Substitutions in a nanobody against a histidine triad protein

The target was a histidine triad (HIT) family protein, or possibly one domain of it: MFARADCVFCAIEAGDAPAKIVARWLDAIAFTPLNPVTPGHTLVIPRVHVPDAVTDPAVTAATMHRAAGFAHEAFDHCNLITSVGEPATQTVFHLHIHVVPRTAGDGLLLPWTPQHAARYLTQD

The starting binder was a nanobody: QVQLVESGGGLVQAGGSLRLSCAASGFTSYYFDLYWYRQAPGKEREWVAAIGTSNGGTEYADSVKGRFTISRDNAKNTVYLQMNSLKPEDTAVYYCYVNFLKEYWGQGTQVTVSA

Here is the predicted structure of the unmutated complex.
């Protein structure tokens, strides 16, 4: 297993940086992000360092399996989201799956949430 | 309410065997991994073995590899630790542990191995 010295998620996995760990599996952990967007917002990461969801699909599949099992036990409604690359808003390059609990009227936007034609009209 | 209850501890002579059980109740699924820890008098709690869900993976501390076998029965939500070739150094209180939404520890079961 290769950890990266400059990866904060590797440090959390190793116990070298603080985090509220809410689940442990042999191949993954789940913890609360620093700035949760809803109550119960959780990150699920593999113990092994891979940068994103498309670099090693077998690791991604195992990690999503854990995220789904966690969500099954924890929440009635949620999004399971992973982003690949900075244009998709990825800022930590260790694969992570957001488990984002949802309730009616919570105001969180997704790509298909109506958020207007302005995003199609302007390109300087 | 989630509970972890260990059983199967007791007194055994060196070279003997015991089978520990950890019954997990109050979970709605079996999607958690389960860990056995032990604590000998005057020592820190130490990890012994773990078993994963779904892919069935197992891991063992070096001190017990080849002697201990962990298994699970998902229908009963129960995990077993088969302990063979027991040594006096295996004497400890054995705890099962799950971290799945919260940390859960069982109350422990005493294993005593006489020379």
């Amino acid at each position: 297993m290769f950890a990266r010295a400059d990866c904060v998620f590797c440090a959390i996995e190793a116990g070298d940086a603080p985090a509220k760990i809410v689940a442990r599996w042999l191949d993954a952990i789940a913890f609360t992000p620093l700035n949760p967007v809803t109550p119960g917002h959780t990150l699920v990461i593999p113990r092994v360092h891979v940068p994103d969801a498309v670099t090693d699909p077998a690791v991604t599949a195992a990690t999503m399996h854990r995220a789904a099992g966690f969500a099954h036990e924890a929440f009635d409604h949620c999004n399971l989201i992973t982003s690949v690359g900075e244009p998709a808003t990825q800022t930590v390059f260790h694969l992570h799956i957001h488990v984002v609990p949802r309730t009616a009227g919570d105001g969180l936007l997704l790509p298909w949430t109506p958020q207007h034609a302005a995003r199609y009209l302007t390109q300087d | 309410q989630v509970q972890l209850v260990e059983s199967g501890g007791g007194l055994v002579q060196a070279g003997g065997s015991l089978r520990l059980s950890c019954a997990a109740s109050g979970f709605t699924s079996y999607y958690f991994d389960l860990y056995w820890y032990r604590q000998a008098p005057g020592k820190e709690r130490e990890w012994v073995a773990a078993i994963g869900t779904s892919n069935g993976g197992t891991e063992y501390a070096d001190s017990v590899k080849g002697r201990f076998t962990i298994s699970r029965d998902n229908a009963k939500n129960t995990v077993y630790l088969q302990m063979n070739s027991l040594k006096p150094e295996d004497t400890a209180v054995y705890y099962c542990y799950v971290n799945f939404l919260k940390e859960y520890w069982g109350q422990g079961t005493q294993v005593t191995v006489s020379a």

The site comprised a target strand (I21 to W25), a helical stretch (H65 to A74) and the loop residues L26, R47 and D76. The nanobody's CDR3 paired backbone to backbone with the strand and laid F100 and L101 against the helix. Its CDR1 touched both elements, and its CDR2 reached target H65 and L26. Numbering is sequential along each chain, not by an antibody scheme.

All structures and binding effects here, however plausible, were computed rather than measured. Each mutant was built on and compared with the reference, the best design so far.

When T53D + Y97A was introduced into the starting nanobody, predicted binding was greatly weakened. In CDR2, T53 had only grazed target W25 and R66, whereas D53 hydrogen-bonded to target H65 and formed a salt bridge with R66. A97 gave up the tyrosine's faint contact with target R24, and binder T28 lost a hydrogen bond to target E73. Since the aspartate looked well matched, the loss may have come from removing a tyrosine that supported CDR3.

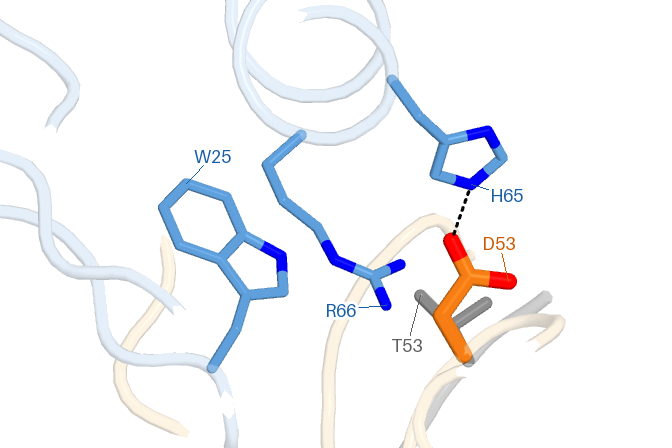
T53D near target W25, H65 and R66, with the old side chain gray, the new one orange and target residues blue. The close-ups each come from a single predicted structure, whose polar contacts are dashed; the text goes by what most predictions agree on, which may be fewer bonds.

Through F32Y + N99L, predicted affinity rose, and this mutant became the reference. In CDR3, N99 had rested against target A23 and R24. L99 kept those contacts and the backbone hydrogen bond to R24, and also reached I21 and V22, plausibly because leucine suits that nonpolar stretch better than an amide. Y32 merely brushed target W25. Binder D33 and E59 gained salt bridges to target R66 and R47, respectively, although binder T28 and S29 lost backbone hydrogen bonds to target E73.

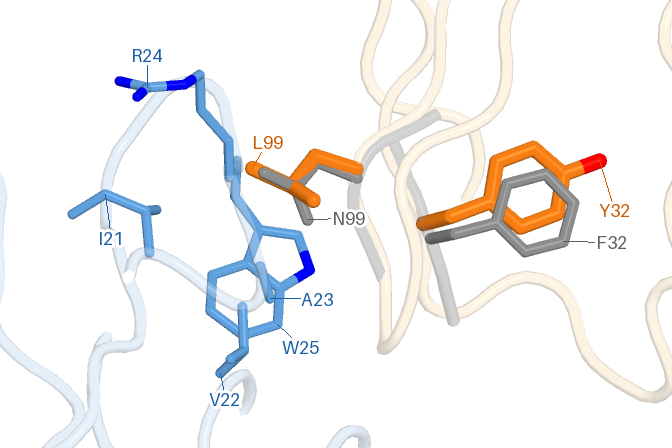
N99L and F32Y beside target I21 to W25.

The computed result for L99P + F100L was much weaker binding. P99 retained the backbone bond to target R24 but no longer covered I21, V22 or A23. L100 still met target F70 and E73 but lost W25, which the phenylalanine ring had reached. Binder Y31 also lost its backbone bond to W25. Shrinking the CDR3 contact surface probably outweighed a new salt bridge between binder E103 and target R24.

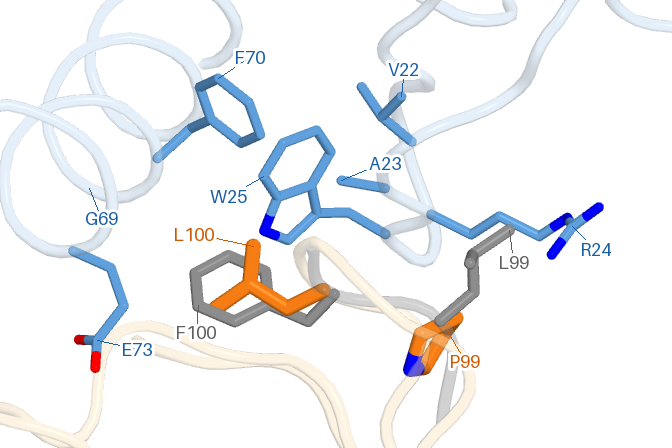
F100L and L99P with target R24, W25, F70 and E73.

The L99S + F100I variant was expected to bind far less strongly. Small, polar S99 lost target I21 and V22, while I100 picked up target A23 but lost W25. The backbone bond at binder position 99 survived again, suggesting that strand pairing needed side-chain packing to go with it.

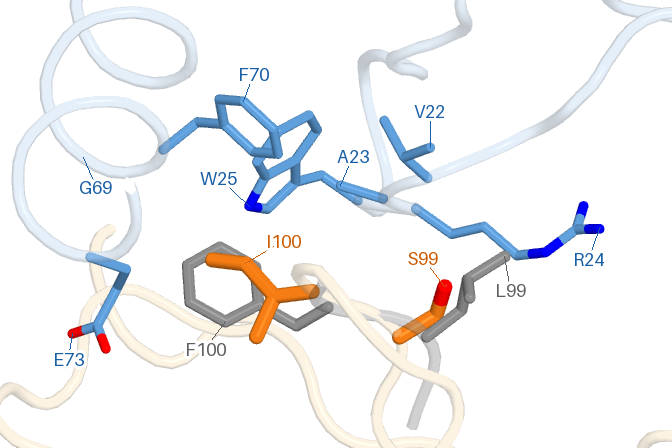
F100I and L99S with target A23, W25, F70 and E73.

With D33W + E59Y, predicted binding got much worse, and the nanobody could not be placed reliably. In CDR1, D33 had lain against target W25, hydrogen-bonded to the L26 backbone and paired with R66. In CDR2, E59 had touched target L26 and paired with R47. Exchanging both acids for bulky rings may have crowded this region, but no trustworthy contacts were available to show it.

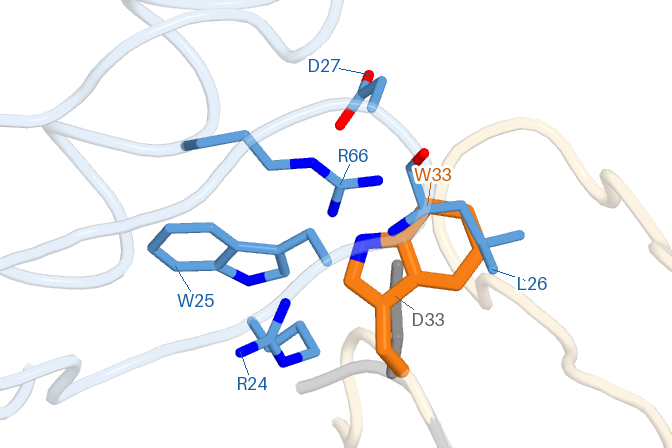
D33W laid onto the earlier design's pose, near target W25, L26 and R66.

The binder was next altered by S29I + I51V, and its modelled grip loosened sharply. S29 had hydrogen-bonded to target E73, which an isoleucine side chain cannot do, and I29 found no stable contact. V51 skimmed target L26 just as I51 had. Binder T28 also lost its bond to E73, and D33 its salt bridge, so the isoleucine may have unsettled CDR1 more widely.

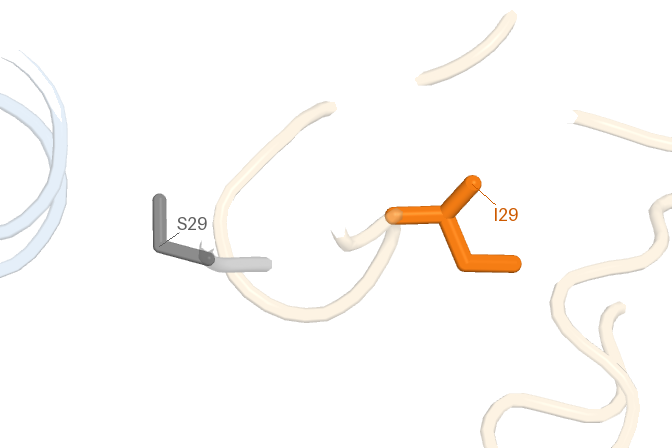
S29I, with the old binder laid onto the new pose and no target residue close enough to draw.

When T28H + L99R was introduced, predicted binding was severely weakened, and no dependable complex emerged. T28 had hydrogen-bonded to target E73, and L99 had covered target I21 to R24. An arginine would seem ill suited to that largely nonpolar patch beside the positive R24, although the histidine could also have contributed.

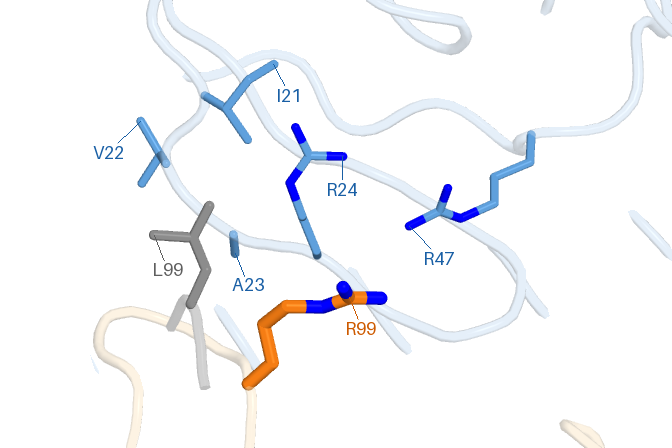
L99R near target I21 to R24 and R47.

Through Y32L + F100V, computed affinity fell steeply. L32 sat more firmly against target W25 than the tyrosine had, but V100 kept only target F70, losing W25 and E73. Binder D33 also lost its salt bridge. Valine was probably too short to span the gap between strand and helix.

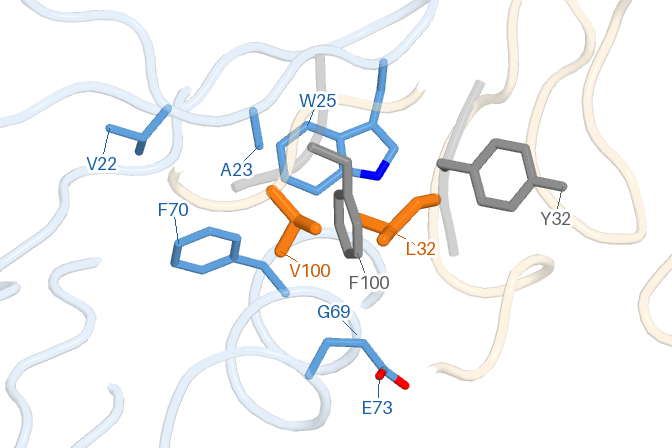
F100V and Y32L with target W25, F70 and E73.

The prediction for Y35F + G52R was essentially unaltered binding, and the reference was retained. Lacking the hydroxyl, F35 lost the tyrosine's hydrogen bonds to the backbone of target W25 and L26, but its ring contacted R24, W25 and L26. R52 leaned on target L26 more than glycine had, while bringing a positive charge near target R66. Either the hydroxyl mattered little, or gains and losses cancelled.

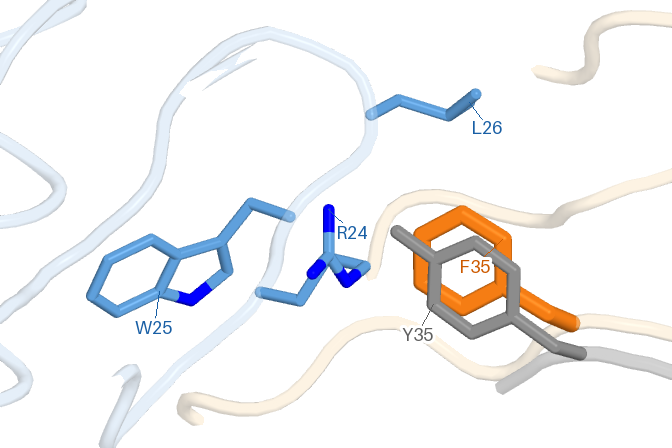
Y35F beside target R24, W25 and L26.

The L99A + F100H variant was predicted to bind much less strongly. A99 fell short of target I21 and V22. H100 hydrogen-bonded to target E73 but gave up the packing against W25, F70 and E73. A more polar ring apparently could not make up for the nonpolar contact lost at both positions.

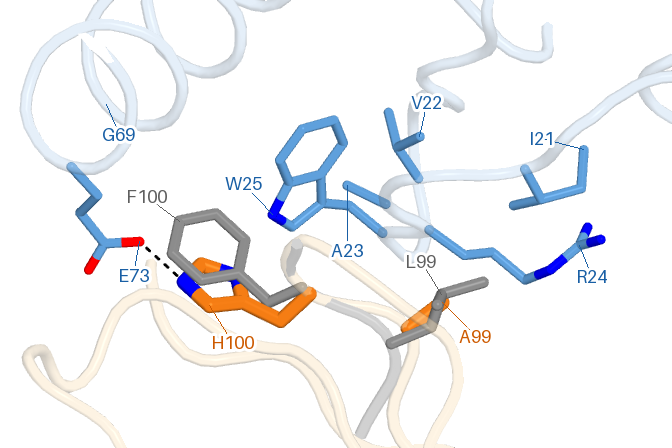
L99A and F100H with target I21, V22, W25 and E73.

For D33S + E59Y, modelled binding got far worse, with no credible placement on the target. The substitutions removed the acids that had paired with target R66 and R47. Serine is small, so crowding at binder position 33 could not explain this result. Suspicion shifted toward E59Y, shared with the earlier tryptophan mutant, or toward losing both charges together.

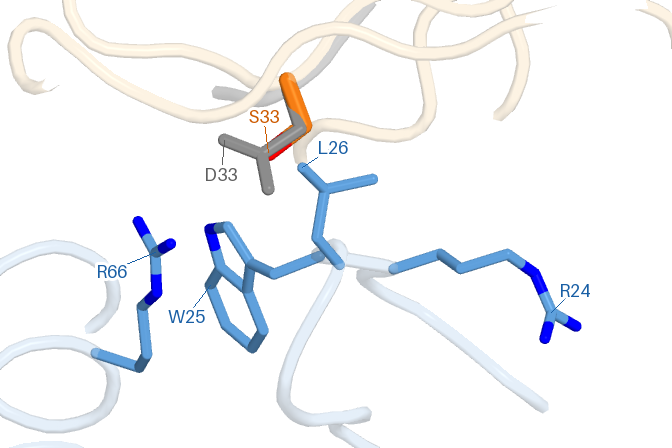
D33S laid onto the earlier design's pose, near target W25, L26 and R66.

The binder was then altered by T28K + T53D, which tightened its predicted grip and gave a new reference. In place of the threonine's side-chain bond, K28 lay against target E73 and made hydrogen bonds involving the backbone of each residue. D53 engaged target H65 and formed a salt bridge with R66, where T53 had made no lasting contact. Binder F27 also settled against E73, though S29 lost a bond to it. The acid suited its basic neighbor, and its presence here suggested that Y97A had caused the earlier loss, although the backgrounds differed.

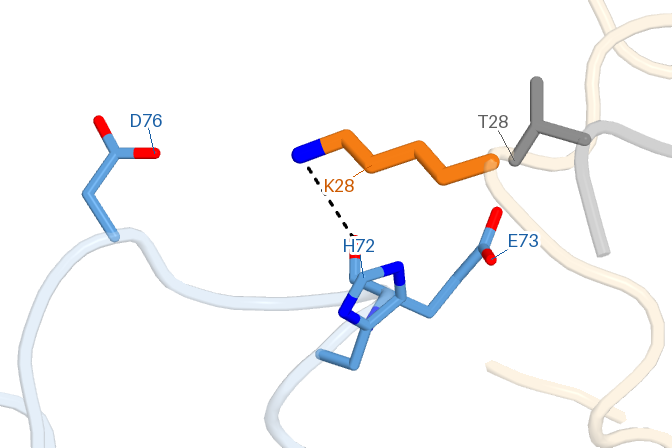
T28K near target H72, E73 and D76.

When G26M + Y35T + A50L + F100Y was introduced, predicted binding was weakened. M26 stayed at the fringe of target E73, and L50 improved contact with target L26. Y100 kept target W25, F70 and E73 and added hydrogen bonds to the backbone of G69 and F70. T35, however, lost all the tyrosine's contacts with target R24 and L26. That missing ring was a likely cause, though burying the Y100 hydroxyl may also have carried a cost.

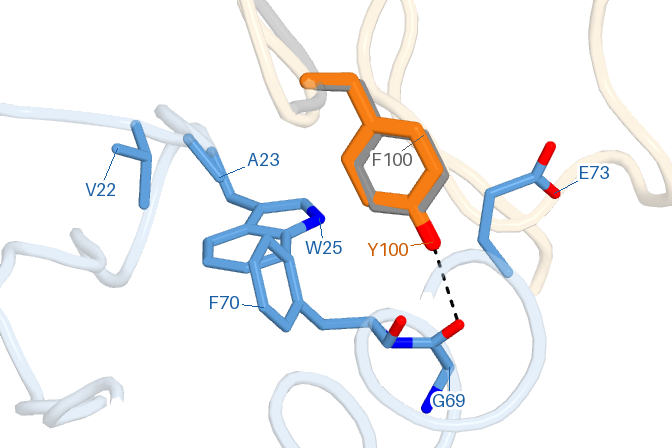
F100Y with target W25, G69, F70 and E73.

Through S29G + G56S + G57T + T58K, predicted affinity rose, and the mutant became the reference. G29 preserved the serine's backbone hydrogen bond to target E73, which needs no side chain. In CDR2, T57 grazed target L26 as glycine had, while S56 and K58 lost their predecessors' faint contacts. Binder K28 lost its bond to the E73 backbone. The contacts did not explain the gain, which may have reflected loop shape.

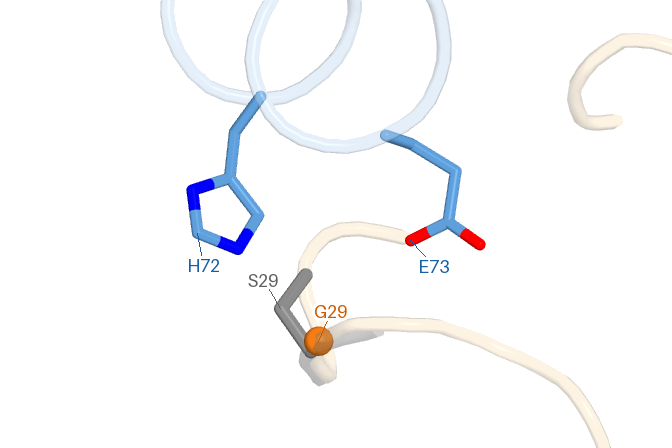
S29G near target H72 and E73.

The computed outcome for D33V + G52Y + E59W + F100L was far weaker binding, and the position on the target became uncertain. Binder D33, G52 and E59 had all bordered target L26, so enlarging the latter two may have overfilled that space. Valine also could not replace the polar bonds of D33, and leucine at binder position 100 had previously failed to reach target W25.

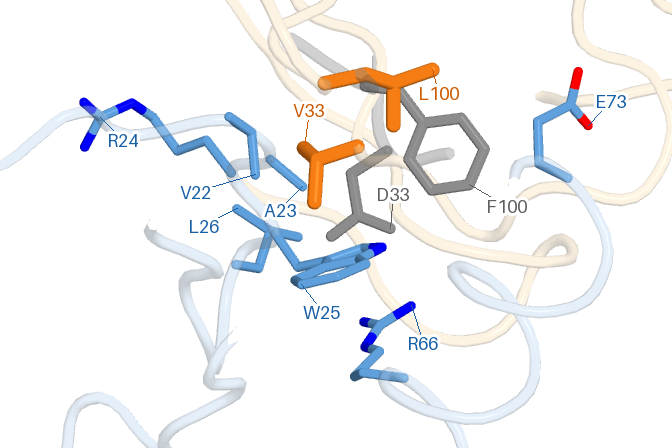
F100L and D33V laid onto the earlier design's pose, near target W25, L26, R66 and E73.

The Y32N + L99F variant was expected to bind far less strongly. N32 lost the tyrosine's light touch on target W25. F99 still reached target I21, V22 and R24 but missed A23, and neighboring binder L101 lost target E73 and A74. The larger ring may have displaced CDR3, or the asparagine may have deprived CDR1 of internal support.

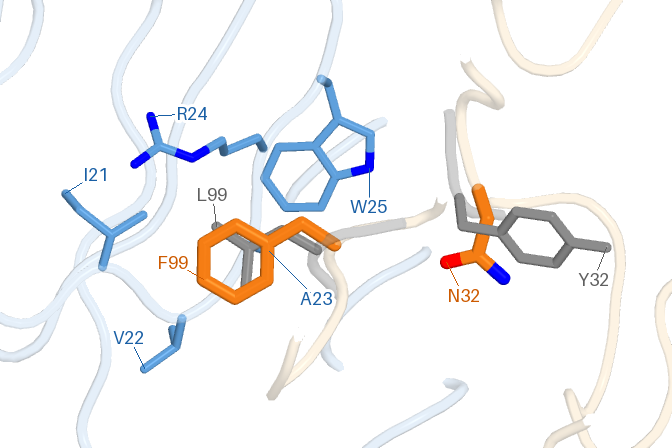
L99F and Y32N beside target I21 to W25.

With D33S + L101T, predicted binding stayed about where it was, and the reference was kept. S33 maintained the contact with target W25 and the hydrogen bond to the L26 backbone, but lost the R66 salt bridge. T101 kept the backbone bond to target V22 and contact with F70, losing E73 and A74. The lost contacts thus seemed dispensable, perhaps partly because binder D53 now paired with R66.

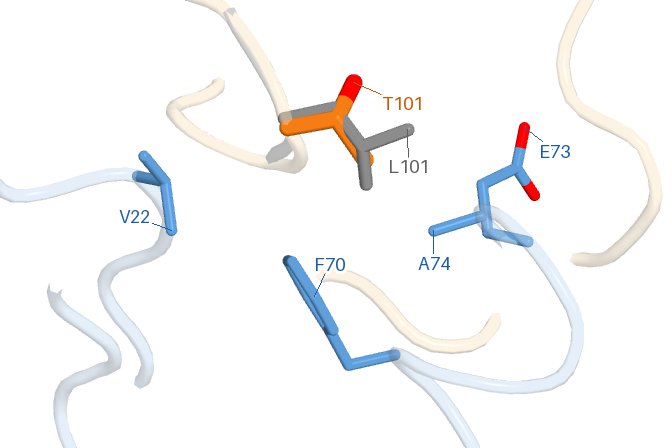
L101T with target V22, F70, E73 and A74.

The best design combined T28K + S29G + F32Y + T53D + G56S + G57T + T58K + N99L. It had a confidently modelled interface and was predicted to bind far better than the start: QVQLVESGGGLVQAGGSLRLSCAASGFKGYYYDLYWYRQAPGKEREWVAAIGDSNSTKEYADSVKGRFTISRDNAKNTVYLQMNSLKPEDTAVYYCYVLFLKEYWGQGTQVTVSA

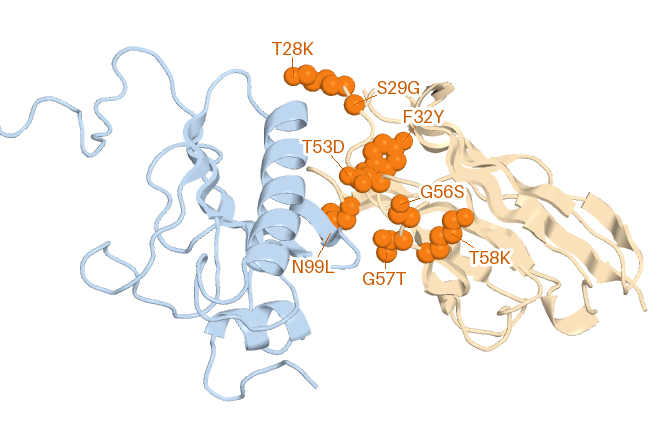
The final complex, with the target pale blue, the binder pale orange and side chains that differ from the start as orange spheres.

Since substitutions always came in groups, individual preferences remain inferences. The predictions favored a CDR3 whose backbone paired with target V22 and R24, with leucine at binder position 99 covering target I21 to R24 and phenylalanine at 100 bridging target W25, F70 and E73. Every mutant that replaced L99 or F100 fared worse, whereas binder position 101 tolerated threonine.

Along the target helix, they favored lysine at binder position 28 and glycine at 29, with backbone bonds to target E73, binder Y31 against target G69 and H72, and aspartate at binder position 53 facing target H65 and R66. Around target W25 and L26, they favored a small hydrogen-bonding side chain at binder position 33, an aromatic ring at 35 and the original glutamate at 59. The changes to avoid, on these predictions, were shrinking or enlarging binder L99, losing the ring at 100 or 35, placing an aromatic residue at 59 or isoleucine at 29, and probably removing Y32 or Y97, despite how little either touched the target.